The target was an acyl-CoA thioesterase from Sphingomonadales: MADSFRMALNPAPEDIDENGHVNNIVYVKWLQDVATSHWAAIAPAEAQARYLWVISRQEIDYRAPSFAGETLQAETWAENPKGARFDRYTRITGPDGSLRVQAKTTWVIMDRELKRPARLRPELIALFLKS

The starting binder was an antibody Fv: VH: EVQLVESGGGVVQPGGSLRLSCAASGFTVSNSSMHWVRQAPGKGLEWVSVIYANRVGPYYADSVKGRFSISRDDSKNSLYLQMNSLRTEDTALYYCAKTEALYIPTQKSTSFAMGVWGQGTTVTVSS VL: QSVLTQPPSASGTPGQRVTISCSGSSSNIIAIFINWYQQLPGTAPKLLIYSNDYRPSGVPDRFSGSKSGTSASLAISGLQSEDEADYYCAALGDDNKWVFGGGTKLTVL

In silico complex, binder last:
């Protein structure tokens, strides 16, 4: 079972476009921030020192706008490990419970020292599953 | 105490119109996400419509889109469902429901669910 | 299109543990967190479980929820005659619309 990670997102004034909405590029940044925060929260220091993650594909659905002054909540989890790849799902919801953005990001785990994709061993997979 | 009381149900012929009301007490309707959910006799729950608090939506089930309109009136603290072009399959008990923000202890965060319900008002569409 | 599938019925005897499943399409269930509702005869639905496995205040701990992959489950341990009711799973879909499962009628034998 996937173990989810939650994080608050607060639009800054510079994140708001001419239409009064959070700019779409800001969500791209937030999706990366949420993913890196999740890894930082669950991975032991050795794993963080040995591995890094790179994106191979990202699919983003913009379902409703977000506005200045809202506190949004991101929820993210990982599933479907395959070789060096892990699928990450993220939902960003508003304070009213509505879905603002949803994304699927395919991440590839890399060995920092060997400079190549690493195999997702069971102990690495277990970091993302309910413990 | 948070309460929802539906009214405005009745008997109407196919093609007719009806307006349902939901009077809210104990909270401000404009600050909440509000729903209509219906249940045909002997059948399960069918979500009908939502109006979210933050300029998002409204949204409708495909079965009612184009015929039903959800709205709210802040001065009366009430939610409405305008039902037009009614069909026999719209016959149901119609519930009003409020989204509640619910604490997730393990992550000090919030989830959402329809946590407060009225007792419903009956709509019968028959010739 | 979001669809949540439940068995139409379930049964057990007092004291038993019963589970009710809820499954969706991969796009639906991957993106959602399941709520569970109990509907006693002649009454409005009552929230029983939220966010897959949390109980609101006042719900007995013999009710529990879980989710694994594309499937969610409601479990009732120590089954009692007053648990005879209809049970619905529900979720917010990826289109900001909500969906209920078809419901499961639980009979206590």
């Amino acid at each position: 079972m996937a173990d989810s990670f939650r994080m608050a997102l607060n639009p800054a004034p510079e994140d708001i476009d001419e239409n009064g909405h959070v700019n779409n590029i800001v969500y791209v940044k937030w999706l990366q921030d949420v993913a890196t925060s999740h890894w930082a929260a669950i991975a032991p220091a050795e794993a963080q020192a040995r591995y890094l993650w790179v994106i191979s594909r990202q699919e983003i659905d913009y379902r409703a706008p977000s506005f200045a002054g809202e506190t949004l909540q991101a929820e993210t989890w990982a599933e479907n490990p395959k070789g060096a790849r892990f699928d990450r799902y993220t939902r960003i919801t508003g304070p009213d419970g509505s879905l603002r953005v949803q994304a699927k990001t395919t991440w590839v785990i890399m060995d920092r020292e060997l400079k190549r994709p690493a195999r997702l061993r069971p102990e690495l997979i277990a970091l993302f599953l309910k413990s | 105490e948070v309460q929802l009381v539906e009214s405005g149900g009745g008997v109407v012929q196919p093609g007719g119109s009806l307006r349902l009301s939901c009077a809210a007490s104990g909270f401000t309707v404009s600050n909440s996400s509000m729903h209509w959910v219906r249940q045909a006799p002997g059948k399960g729950l069918e979500w009908v419509s939502v109006i979210y608090a933050n300029r998002v939506g409204p949204y409708y089930a495909d079965s009612v889109k184009g015929r039903f309109s959800i709205s709210r009136d802040d001065s009366k603290n009430s939610l409405y469902l305008q039902m037009n072009s009614l069909r026999t399959e719209d016959t149901a008990l119609y519930y009003c429901a409020k989204t509640e923000a619910l604490y997730i202890p393990t992550q000090k965060s919030t989830s959402f669910a329809m946590g407060v319900w009225g007792q419903g008002t009956t709509v019968t569409v028959s010739s | 299109q979001s669809v949540l599938t439940q068995p139409p019925s379930a049964s057990g005897t007092p004291g038993q543990r019963v589970t009710i499943s809820c499954s969706g399409s991969s796009s639906n269930i991957i993106a959602i967190f399941i709520n569970w509702y109990q509907q006693l005869p002649g009454t409005a639905p009552k929230l029983l479980i939220y966010s897959n496995d949390y109980r609101p205040s006042g719900v007995p701990d013999r009710f529990s929820g879980s989710k694994s992959g594309t499937s969610a489950s409601l479990a009732i341990s120590g089954l009692q005659s007053e648990d005879e009711a209809d049970y619905y799973c529900a979720a917010l879909g990826d289109d900001n619309k909500w969906v209920f499962g078809g419901g499961t009628k639980l009979t206590v034998l």

The site combined target strands bearing Arg6, Gln73, Glu75, Trp77 and Arg91 with loops around Arg63 and from Gly94 to Leu99. All structures and binding outcomes were computed, not measured. Numbering is sequential along each chain, and binder residues are marked VH or VL.

The first step put asparagine in place of VH Tyr59, which grazed target Arg63 and Ala64. Against the starting design, the variant lost heavily on predicted affinity. No reliable pose emerged. Such light contacts hardly explain the loss, though the ring may have supported CDR-H2.

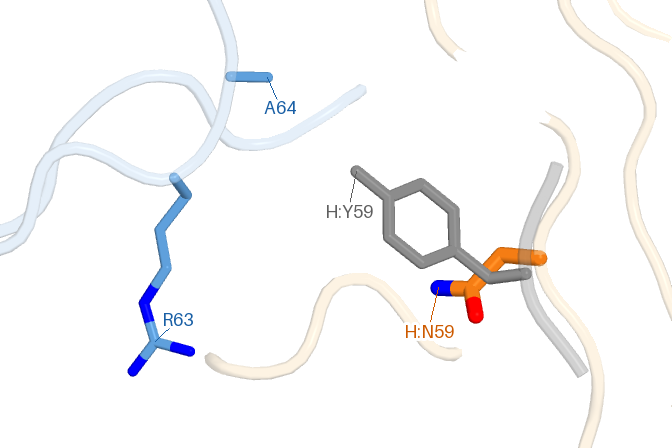
Asparagine in place of VH Tyr59 near target Arg63 and Ala64, with old side chains gray, new ones orange and target residues blue. These views use one predicted model apiece and draw its polar contacts as dashes; a bond that most other predictions lack is treated as absent in the text.

Next came histidine in place of VH Tyr52, which lay against target Asp96 and Ser98, and phenylalanine in place of VL Leu92, whose backbone hydrogen-bonded to target Arg91. With both adopted, the binder was predicted to bind much more loosely. Its placement was uncertain, and either lost tyrosine packing or added bulk in CDR-L3 could have been responsible.

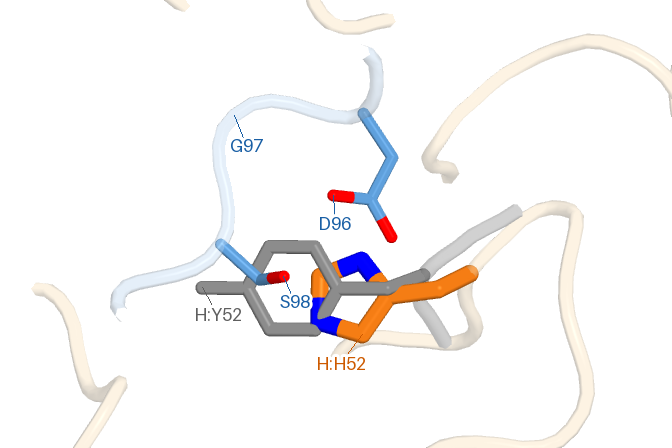
Histidine in place of VH Tyr52, overlaid on the earlier pose beside target Asp96, Gly97 and Ser98.

The third step placed valine at VL Ile32, which contacted target Arg91, and histidine at VL Phe33, which rested on target Glu75 and Trp77. The computed result was a gain, and the pair entered the working design. Valine now met Trp77 and histidine hydrogen-bonded to Glu75, while CDR-H3 contacts around target Arg6 rearranged. A polar ring plausibly suited the carboxylate better, although neither change was tested alone.

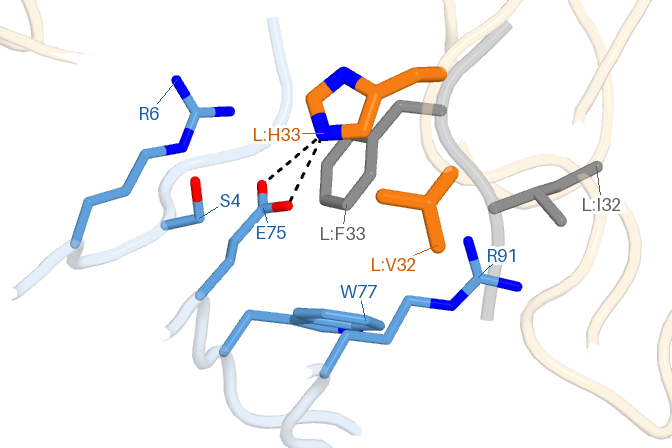
Valine and histidine in place of VL Ile32 and Phe33, with target Arg6, Glu75, Trp77 and Arg91.

Serine was then tried in place of VH Ala53, which brushed target Asp96, with asparagine in place of VL Tyr54, which had no consistent target contact. Predicted binding improved, and both were kept. Neither position gained contacts, but VL Val32 now also reached target Arg91, so the benefit may have been indirect.

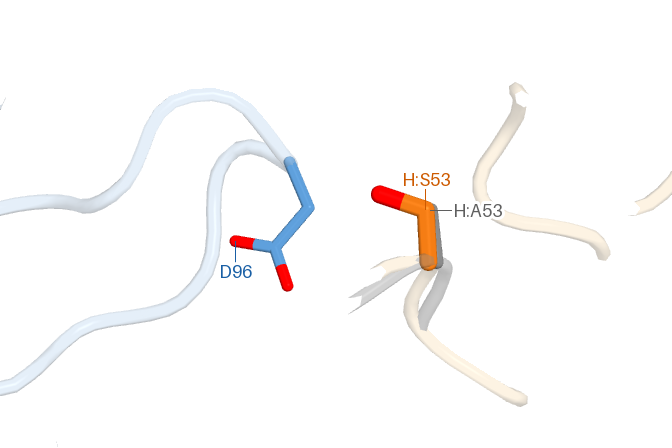
Serine in place of VH Ala53 beside target Asp96.

The fifth step introduced asparagine in place of VH Phe112, which covered target Pro95, Asp96 and Gly97, and glutamine in place of VL Asn96, which touched target Ser98 and Leu99 and hydrogen-bonded to the latter's backbone. The models marked this as probably a far worse binder. No dependable pose remained, perhaps because two holds on one loop were disturbed together.

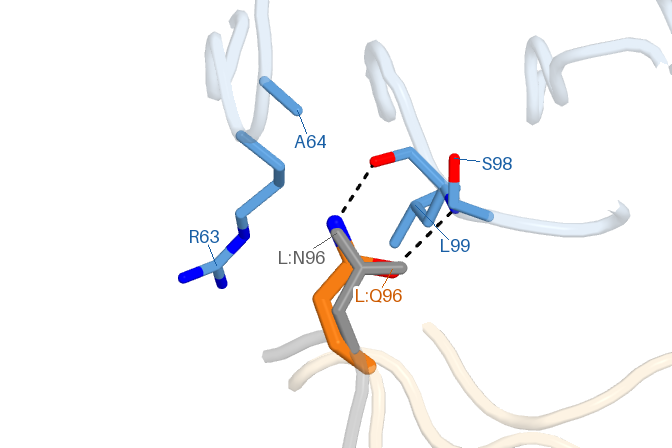
Glutamine in place of VL Asn96, with target Arg63, Ala64, Ser98 and Leu99.

Arginine followed in place of VH Ser109, which touched and hydrogen-bonded to target Arg6. The variant roughly tied with the working design on predicted affinity and was set aside. Arginine lay against Arg6, bringing like charges together, and VH Gln107 lost its hydrogen bond there. Packing by the longer side chain may have offset these costs.

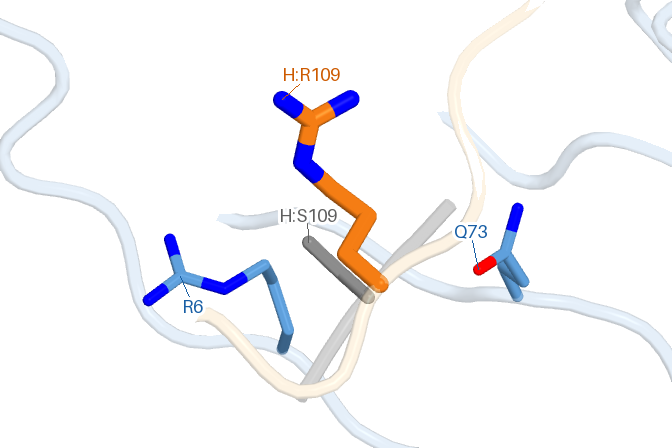
Arginine in place of VH Ser109 near target Arg6 and Gln73.

The seventh step put tyrosine in place of the same VH Ser109, still bonded to target Arg6. The binder was now expected to bind more tightly, and the change was retained. The ring spanned target Arg6, Gln73 and Glu75. Broad, uncharged packing apparently outweighed the lost hydrogen bond.

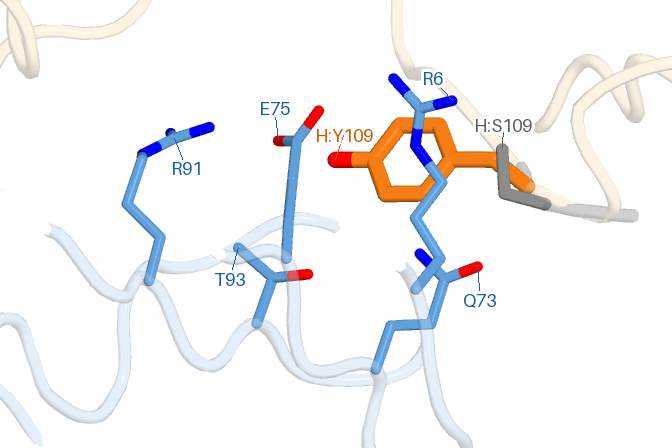
Tyrosine in place of VH Ser109 near target Arg6, Gln73 and Glu75.

Alanine was next restored in place of VH Ser53, at the fringe of target Asp96, alongside glycine in place of VH Arg55, which leaned on target Phe67. The prediction was near parity, and the working design stood. The Phe67 contact disappeared, while the VH Asn54 backbone gained a hydrogen bond to Asp96, suggesting that the arginine was dispensable or compensated for.

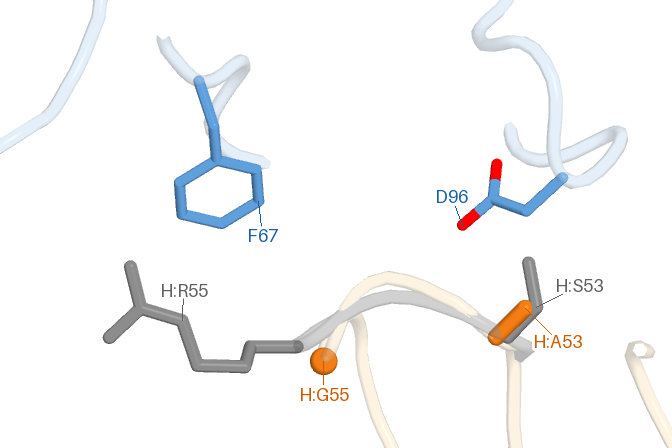
Alanine and glycine in place of VH Ser53 and Arg55, with target Phe67 and Asp96.

The ninth step returned serine in place of VH Tyr109, which spanned target Arg6, Gln73 and Glu75, and put glutamine in place of VL Asn96, the partner of target Ser98 and Leu99. Modelled binding deteriorated sharply. No trustworthy pose was found. Since this variant differed from the well-posed design of step four only by glutamine, the extra methylene probably spoiled the fit against the Leu99 backbone.

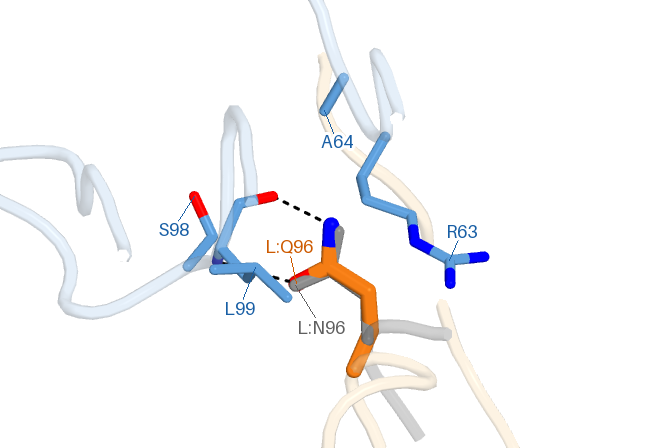
Glutamine in place of VL Asn96 near target Ser98 and Leu99.

Alanine in place of VH Phe112, which lay over target Pro95 to Gly97, was then paired with lysine in place of VL His33, the hydrogen-bond partner of target Glu75. This was predicted to be a much poorer binder. Alanine only skimmed Gly97. Lysine formed a salt bridge with Glu75 but approached the positive target Arg6, and VL Val32 left target Trp77. Lost packing and repulsion may both have contributed.

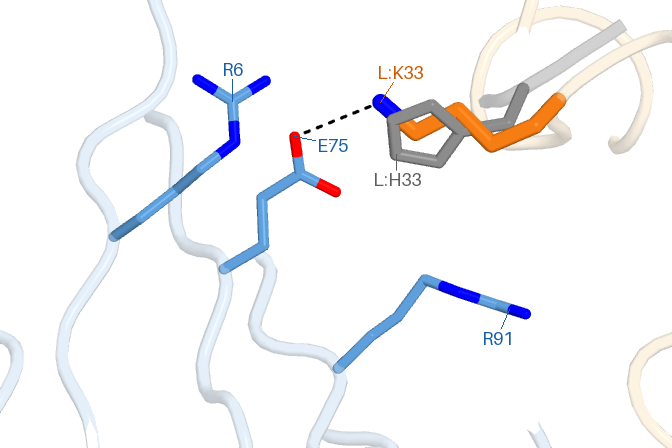
Lysine in place of VL His33 among target Arg6, Glu75 and Arg91.

The eleventh step combined arginine in place of VH Ser33, which hydrogen-bonded to the target Asp96 backbone, with histidine in place of VH Phe112, on target Pro95 to Gly97. The variant fell far behind on computed affinity. Arginine merely pressed against Asp96, while histidine still touched Asp96 and Gly97 but exchanged packing on Pro95 for a hydrogen bond to its backbone. The loop may have needed the small hydroxyl, the nonpolar ring, or both.

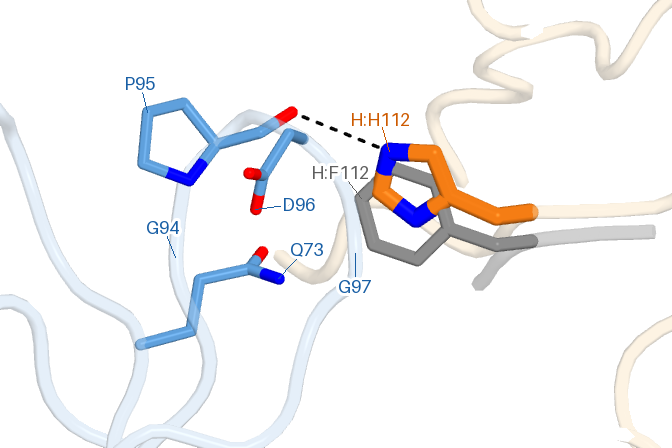
Histidine in place of VH Phe112 beside target Pro95, Asp96 and Gly97.

Alanine was then examined alone in place of VH Ser53, which just reached target Asp96. The binder was predicted to bind about as before, and serine stayed. Alanine made equally slight contact, and the VH Asn54 backbone bond to Asp96 reappeared. This suggested that the gain in step four owed more to VL Asn54.

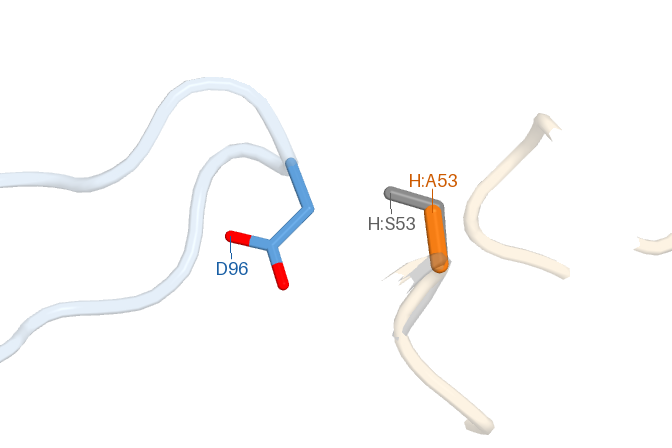
Alanine in place of VH Ser53 beside target Asp96.

The thirteenth step put tyrosine in place of VL Asp94, which formed a salt bridge with target Arg63 and hydrogen-bonded to it and to target Gln102. It also put aspartate in place of VL Asn96, which held target Ser98 and Leu99. The calculation gave a large loss relative to the working design. Tyrosine kept contact with Gln102 but not Arg63, and aspartate retained only packing on Leu99. Losing the ion pair and the amide's hydrogen-bond donor probably loosened CDR-L3.

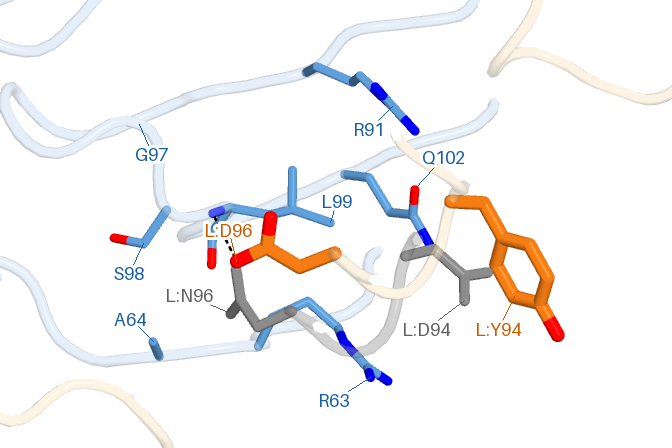
Tyrosine and aspartate in place of VL Asp94 and Asn96, with target Arg63, Ser98, Leu99 and Gln102.

Glutamate was tried in place of VH Ser53, bordering target Asp96, with lysine in place of VH Tyr109, which covered target Arg6, Gln73 and Glu75. Predicted binding worsened greatly. Glutamate met the acidic Asp96, while lysine contacted only the basic Arg6. Because arginine had matched serine at VH 109, positive charge alone seemed an insufficient explanation; the lost ring and adjacent acids may also have mattered.

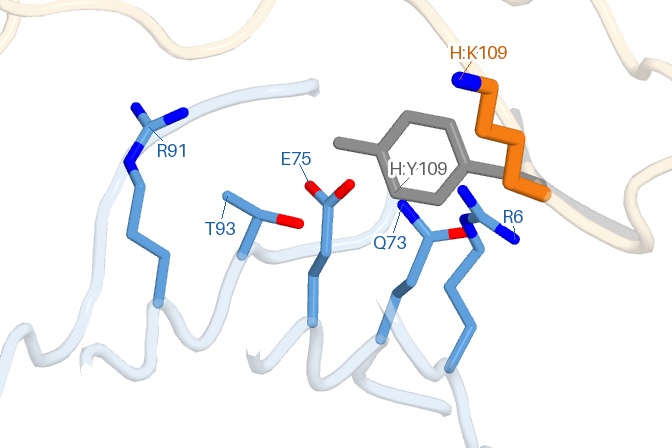
Lysine in place of VH Tyr109 near target Arg6, Gln73 and Glu75.

The best design came from step seven and carried VH Ser53 and Tyr109 with VL Val32, His33 and Asn54. It had a confidently modelled interface and far better predicted binding than the start: VH: EVQLVESGGGVVQPGGSLRLSCAASGFTVSNSSMHWVRQAPGKGLEWVSVIYSNRVGPYYADSVKGRFSISRDDSKNSLYLQMNSLRTEDTALYYCAKTEALYIPTQKYTSFAMGVWGQGTTVTVSS VL: QSVLTQPPSASGTPGQRVTISCSGSSSNIIAVHINWYQQLPGTAPKLLIYSNDNRPSGVPDRFSGSKSGTSASLAISGLQSEDEADYYCAALGDDNKWVFGGGTKLTVL

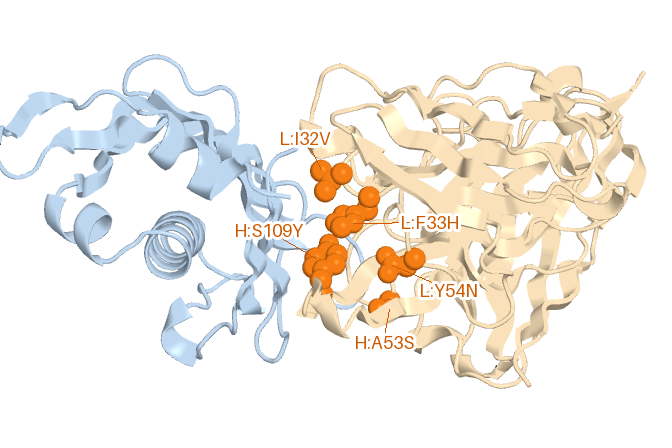
The final complex, with the target pale blue, the binder pale orange and changed side chains as orange spheres.

The predictions favored an uncharged aromatic at VH 109 across target Arg6, Gln73 and Glu75, and VL Val32 with His33 facing target Trp77, Arg91 and Glu75. Along the target loop from Pro95 to Leu99, they favored the short amide of VL Asn96 and, on evidence from paired changes, the hydroxyl of VH Ser33 and the rings of VH Tyr52 and Phe112. They also supported keeping VH Tyr59 and an acid at VL 94 opposite target Arg63. VH 55 tolerated glycine, and VH 53 accepted alanine or serine. Positive charge near target Arg6 brought no predicted benefit, and designs fared poorly when they placed an acid beside target Asp96, replaced VH Phe112, or lengthened or charged VL Asn96.